How does a small protein hold on to a surface that is part oil and part charge? The target here, a glutathione S-transferase N-terminal domain-containing protein from Motiliproteus, mixes leucines, prolines and aromatic rings with arginines. A partner has to cover the nonpolar groups without leaving polar ones stranded away from water.

The target sequence: MKSVRRALGLGVSVLETLVPRNRKRTLKGLSLYHYPACPYCLRVRFAMHRLGVAVECRDIDRRRRWREQLEGEGGKVQVPCLRIAGGDGDVWLYESAAIVDYLQARAREEGR

The starting minibinder, 87 residues long: NKLARELVKEFRELDNIIDEAIEKYGFKSEEVYEIFDEALDEVLGPGGGFEIPDDDDDDDIILHYAKKMKKILKLFKKLIKKIFKKR

Every structure and outcome below is a computed forecast, with no laboratory measurement behind it. Each step alters the binder and is compared with the parent sequence, the best design up to that point.

What happens with phenylalanine in place of Tyr65?

Prediction: Binding is essentially unchanged. Both rings sit on the binder's third helix and rest against the target's Tyr35, Ala37, Cys38 and Pro39, so the hydroxyl seems to add little in this setting. The parent sequence stays.

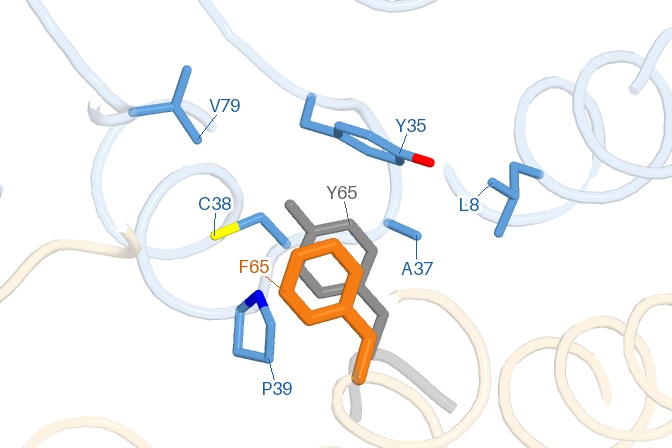
Phenylalanine in place of Tyr65 near target Tyr35, Cys38 and Pro39, with the old side chain gray, the new one orange and target residues blue. Each close-up shows one of several predicted models, with close polar atoms joined by dashes; the text goes by what most predictions agree on, which may be fewer bonds.

What about valine in place of His64, next door?

Prediction: The substitution is tolerated, without a gain, and is not kept. Histidine only grazes the target's Tyr40, and valine has no lasting contact. The binder shifts, trading some first-helix contacts for others.

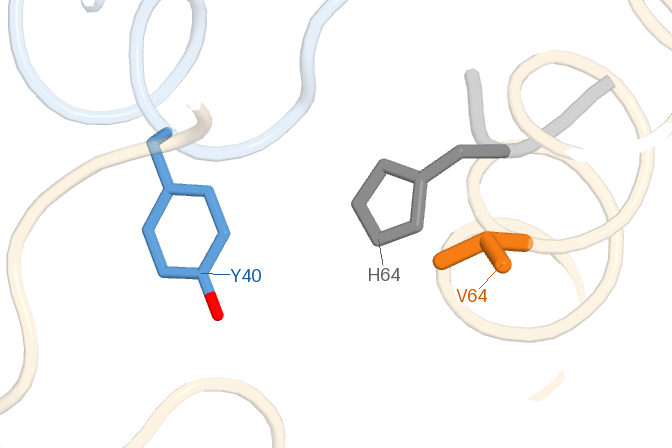
Valine in place of His64, with target Tyr40.

How does methionine in place of Leu14 fare?

Prediction: Binding is about the same. Leucine, on the first helix, meets the target's Leu15, while flexible methionine reaches Leu18 and Phe46 in a shifted pose. One nonpolar contact appears as good as another, and leucine stays.

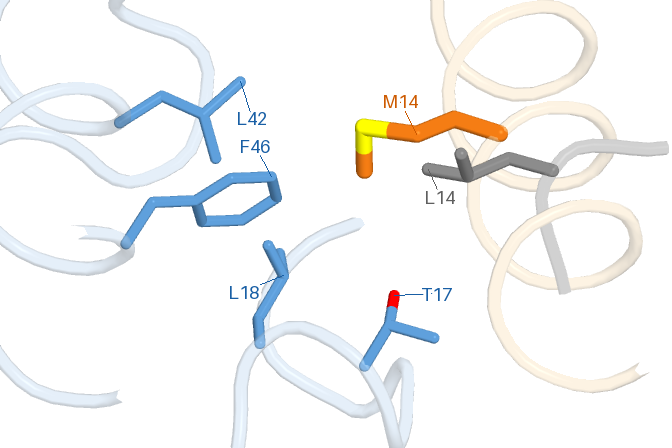
Methionine in place of Leu14, with target Leu18 and Phe46 and the old binder overlaid on the new pose.

What does glutamine in place of Asp56 do?

Prediction: It is expected to hurt, and is dropped. Neither side chain holds a steady target contact from this loop. The binder's second helix loses some packing, but the local contacts do not explain why.

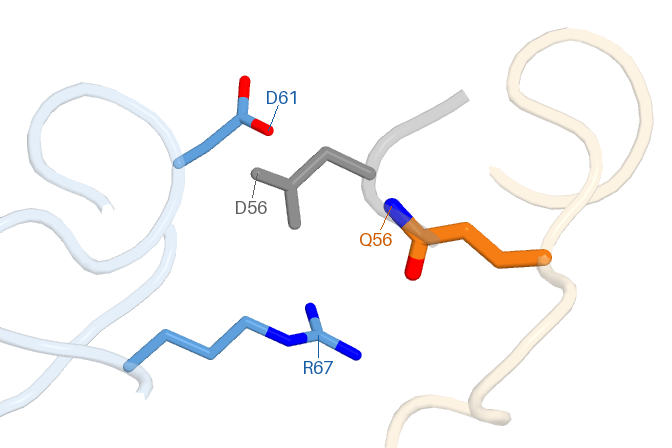
Glutamine in place of Asp56, with target Asp61 and Arg67 and the old binder overlaid on the new pose.

What follows from arginine in place of Asn1, serine in place of Asp59 and histidine in place of Tyr65?

Prediction: The trio destabilizes the modelled complex and is discarded. Binder position 1 still skims the target's Ser3, and position 59 still meets its Met1. Histidine keeps target Tyr35, Cys38 and Pro39 but loses Ala37. A smaller, more polar ring may suit that patch poorly, though no single substitution can be blamed.

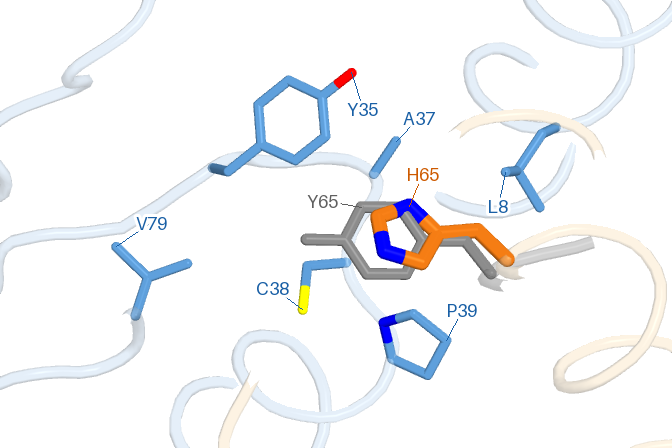
Histidine in place of Tyr65, with target Tyr35, Ala37, Cys38 and Pro39.

And leucine in place of Tyr33, tyrosine in place of Ile62 and phenylalanine in place of Tyr65, together?

Prediction: Binding is improved, and all three enter the parent sequence. On the second helix, Leu33 still lies against the target's Val19 and Phe46, but gives up tyrosine's hydrogen bonds to Arg50 and the Phe46 backbone. Tyr62 exchanges isoleucine's contacts with target Met1, Val4, Arg5 and Tyr35 for Leu8. Phe65 keeps the same neighbours. It made no difference alone, so the gain presumably needs at least one of the other two.

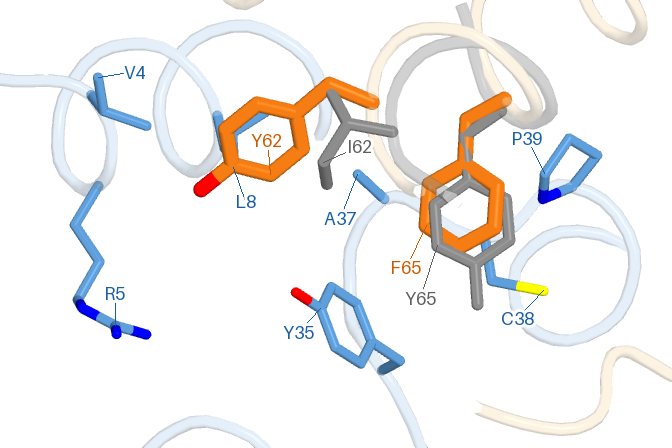
Phenylalanine in place of Tyr65 and tyrosine in place of Ile62, with target Arg5, Leu8, Tyr35 and Pro39.

What comes of tyrosine in place of Ile72?

Prediction: A large loss, so isoleucine stays. From the third helix, isoleucine lightly touches the target's Pro39. Tyrosine only brushes Leu15 and Phe46, and the binder's Lys68 loses its hold on Pro39. The bulky ring may disturb how the helices sit, but such faint contacts leave the size of the loss unexplained.

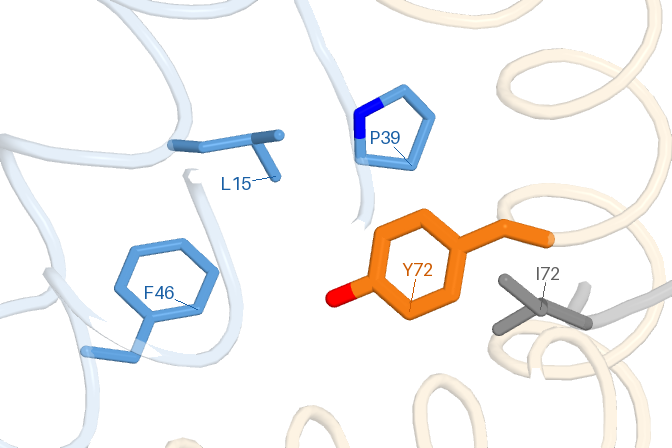
Tyrosine in place of Ile72, with target Leu15, Pro39 and Phe46.

How does phenylalanine in place of Leu40 compare?

Prediction: It is expected to stabilize the complex, and joins the parent sequence. Leucine, on the second helix, rests on the target's Arg43. Phenylalanine keeps that contact and adds Leu42 and Phe46, probably covering nonpolar surface that the smaller side chain leaves open.

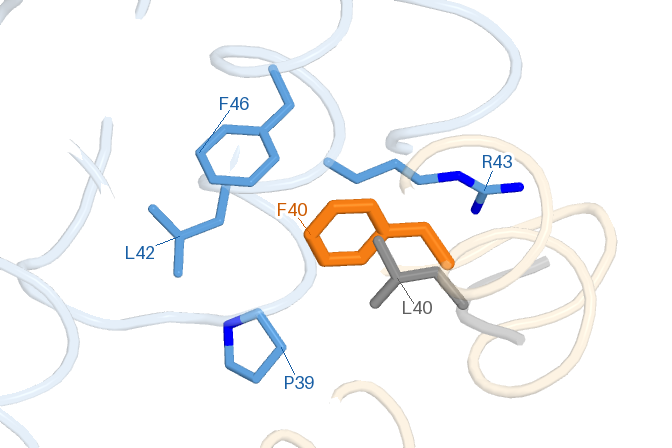
Phenylalanine in place of Leu40, with target Leu42, Arg43 and Phe46.

What is the effect of glutamate in place of Phe11?

Prediction: Binding is reduced, and phenylalanine is retained. The ring spans the target's Gly11, Val12 and Leu15, while glutamate touches only Gly11. Glycine leaves room for a broad side chain to lie close against the helix, and a carboxylate likely finds nothing there to repay the water it sheds.

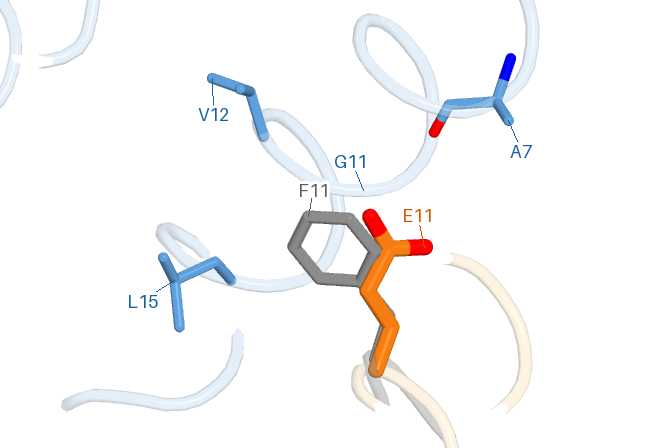
Glutamate in place of Phe11, with target Gly11, Val12 and Leu15.

What happens now with tyrosine in place of Phe65?

Prediction: It is strongly damaging and is not adopted. Phenylalanine contacts the target's Tyr35, Ala37, Cys38 and Pro39; tyrosine keeps only Pro39 and picks up Tyr40. These two rings tied in the starting design, so the surroundings matter. With positions 33, 40 and 62 changed, the binder may no longer leave room for the hydroxyl.

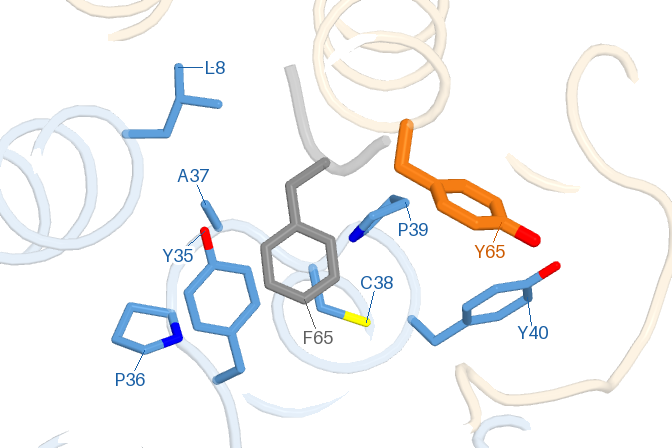
Tyrosine in place of Phe65, with target Tyr35, Ala37, Cys38, Pro39 and Tyr40.

Where does alanine in place of Asp41 lead?

Prediction: Binding is little changed, and aspartate stays. Alanine cannot form the salt bridge to the target's Arg43, but the binder's Asp37, one helical turn away, switches to it from target Arg50. That exchange may cushion the loss.

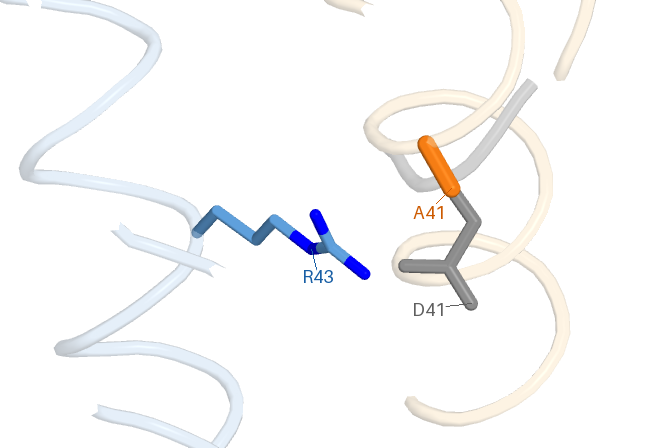
Alanine in place of Asp41, with target Arg43.

How about lysine in place of Ile18?

Prediction: This is expected to hurt, so it is set aside. Isoleucine, on the first helix, lightly touches the target's Leu15 and Leu18. Lysine lies more firmly against Leu18, yet the binder's Phe11 loses target Val12. A charge may be unwelcome beside these leucines even when its carbon chain makes contact.

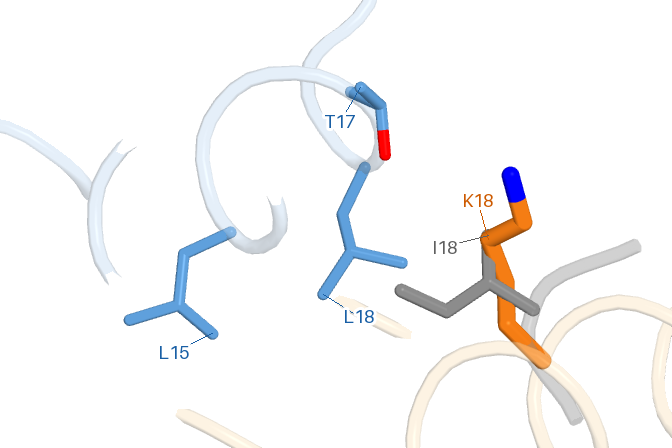
Lysine in place of Ile18, with target Leu15 and Leu18.

What does tyrosine in place of Ile22 bring?

Prediction: A gain, which carries into the parent sequence. Isoleucine hardly reaches the target's Pro20. Tyrosine settles against it and hydrogen-bonds to the backbone of target Leu18. Aromatic rings pair well with proline, and here the hydroxyl also finds a partner, so both features plausibly contribute.

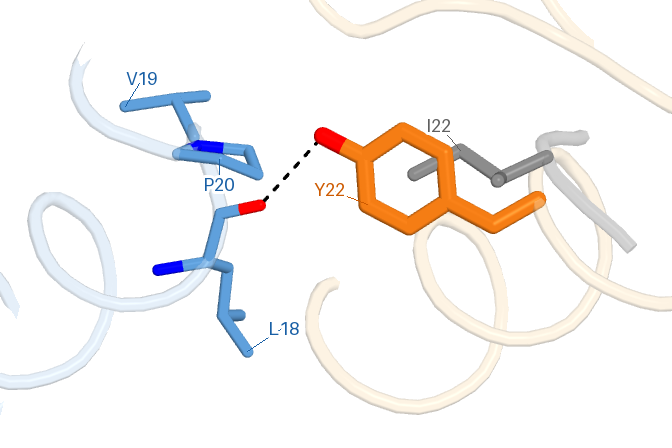
Tyrosine in place of Ile22, with target Leu18, Val19 and Pro20.

What changes with glutamine in place of Glu30?

Prediction: Binding is effectively unchanged, and glutamate remains. This second-helix residue skims the target's Asn22, and glutamine also grazes Arg50. The charge seems to matter little at such a peripheral position.

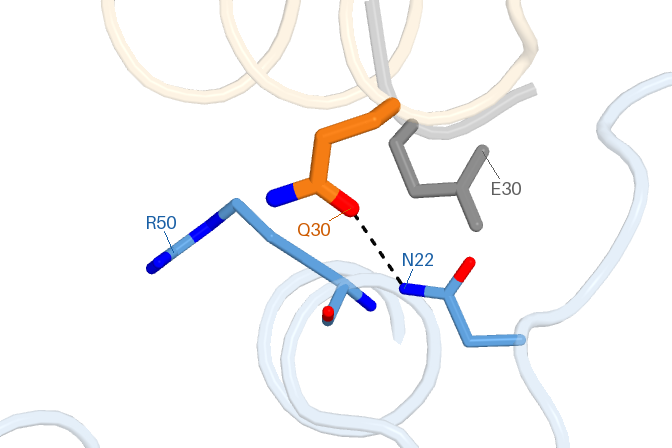
Glutamine in place of Glu30, with target Asn22 and Arg50.

How does leucine in place of Phe40 fare in this background?

Prediction: The reversal is damaging, so phenylalanine stays. Leucine holds the target's Arg43 but loses Leu42 and Phe46. This mirrors the earlier step and supports the idea that the ring's extra coverage matters.

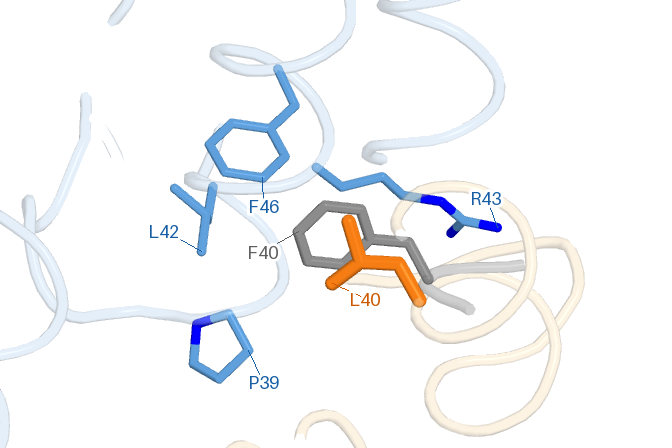
Leucine in place of Phe40, with target Leu42, Arg43 and Phe46.

What about glutamine in place of Leu14?

Prediction: It is tolerated but brings no gain, and is not kept. Leucine's contact with the target's Leu15 disappears and nothing steady replaces it. Together with the methionine result, this suggests that position 14 contributes little.

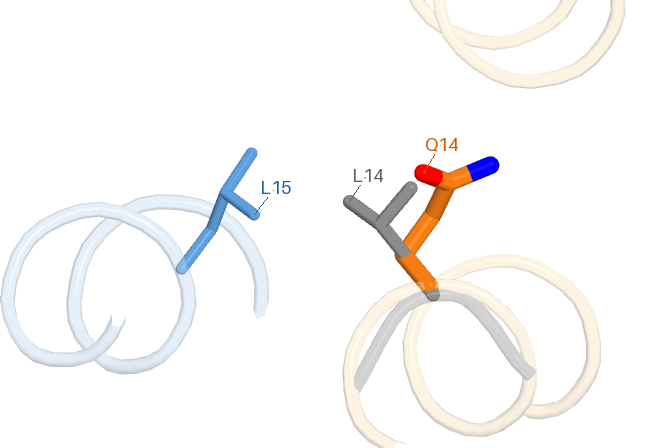
Glutamine in place of Leu14, with target Leu15.

The best design overall carries Tyr22, Leu33, Phe40, Tyr62 and Phe65. Its predicted binding is far better than that of the starting design, and its interface is modelled with confidence.

Its sequence: NKLARELVKEFRELDNIIDEAYEKYGFKSEEVLEIFDEAFDEVLGPGGGFEIPDDDDDDDIYLHFAKKMKKILKLFKKLIKKIFKKR

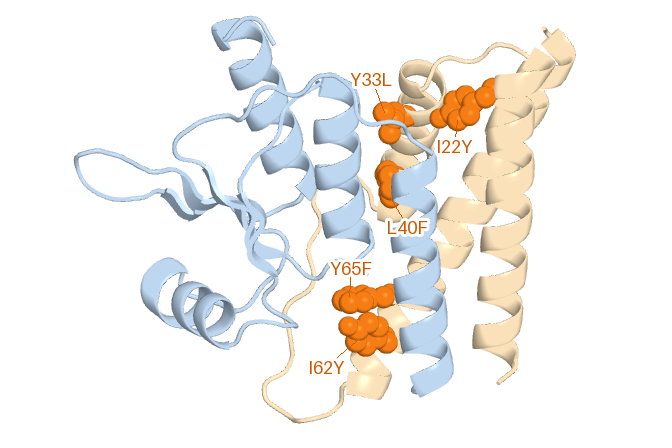
The final complex, with the target pale blue, the binder pale orange and side chains that differ from the start as orange spheres.

So what does this target want? The predictions favor aromatic rings on its nonpolar patches: binder Phe11 over target Gly11 and Val12, Phe40 against Leu42, Arg43 and Phe46, and Phe65 on the stretch from Tyr35 to Pro39. They favor tyrosine at binder position 22, where the ring meets a proline and the hydroxyl reaches target backbone. Leu33 and Tyr62 belong to the favored combination, though their separate worth is unknown. The binder's central loop also makes backbone hydrogen bonds to target Val77, Val79 and Ser96, which no step tests directly.

Binder positions 14, 30, 41 and 64 accept the substitutions tried. The predictions argue against glutamate at 11, lysine at 18, glutamine at 56, tyrosine at 72 and, once the surrounding substitutions are in place, a hydroxyl on the ring at 65.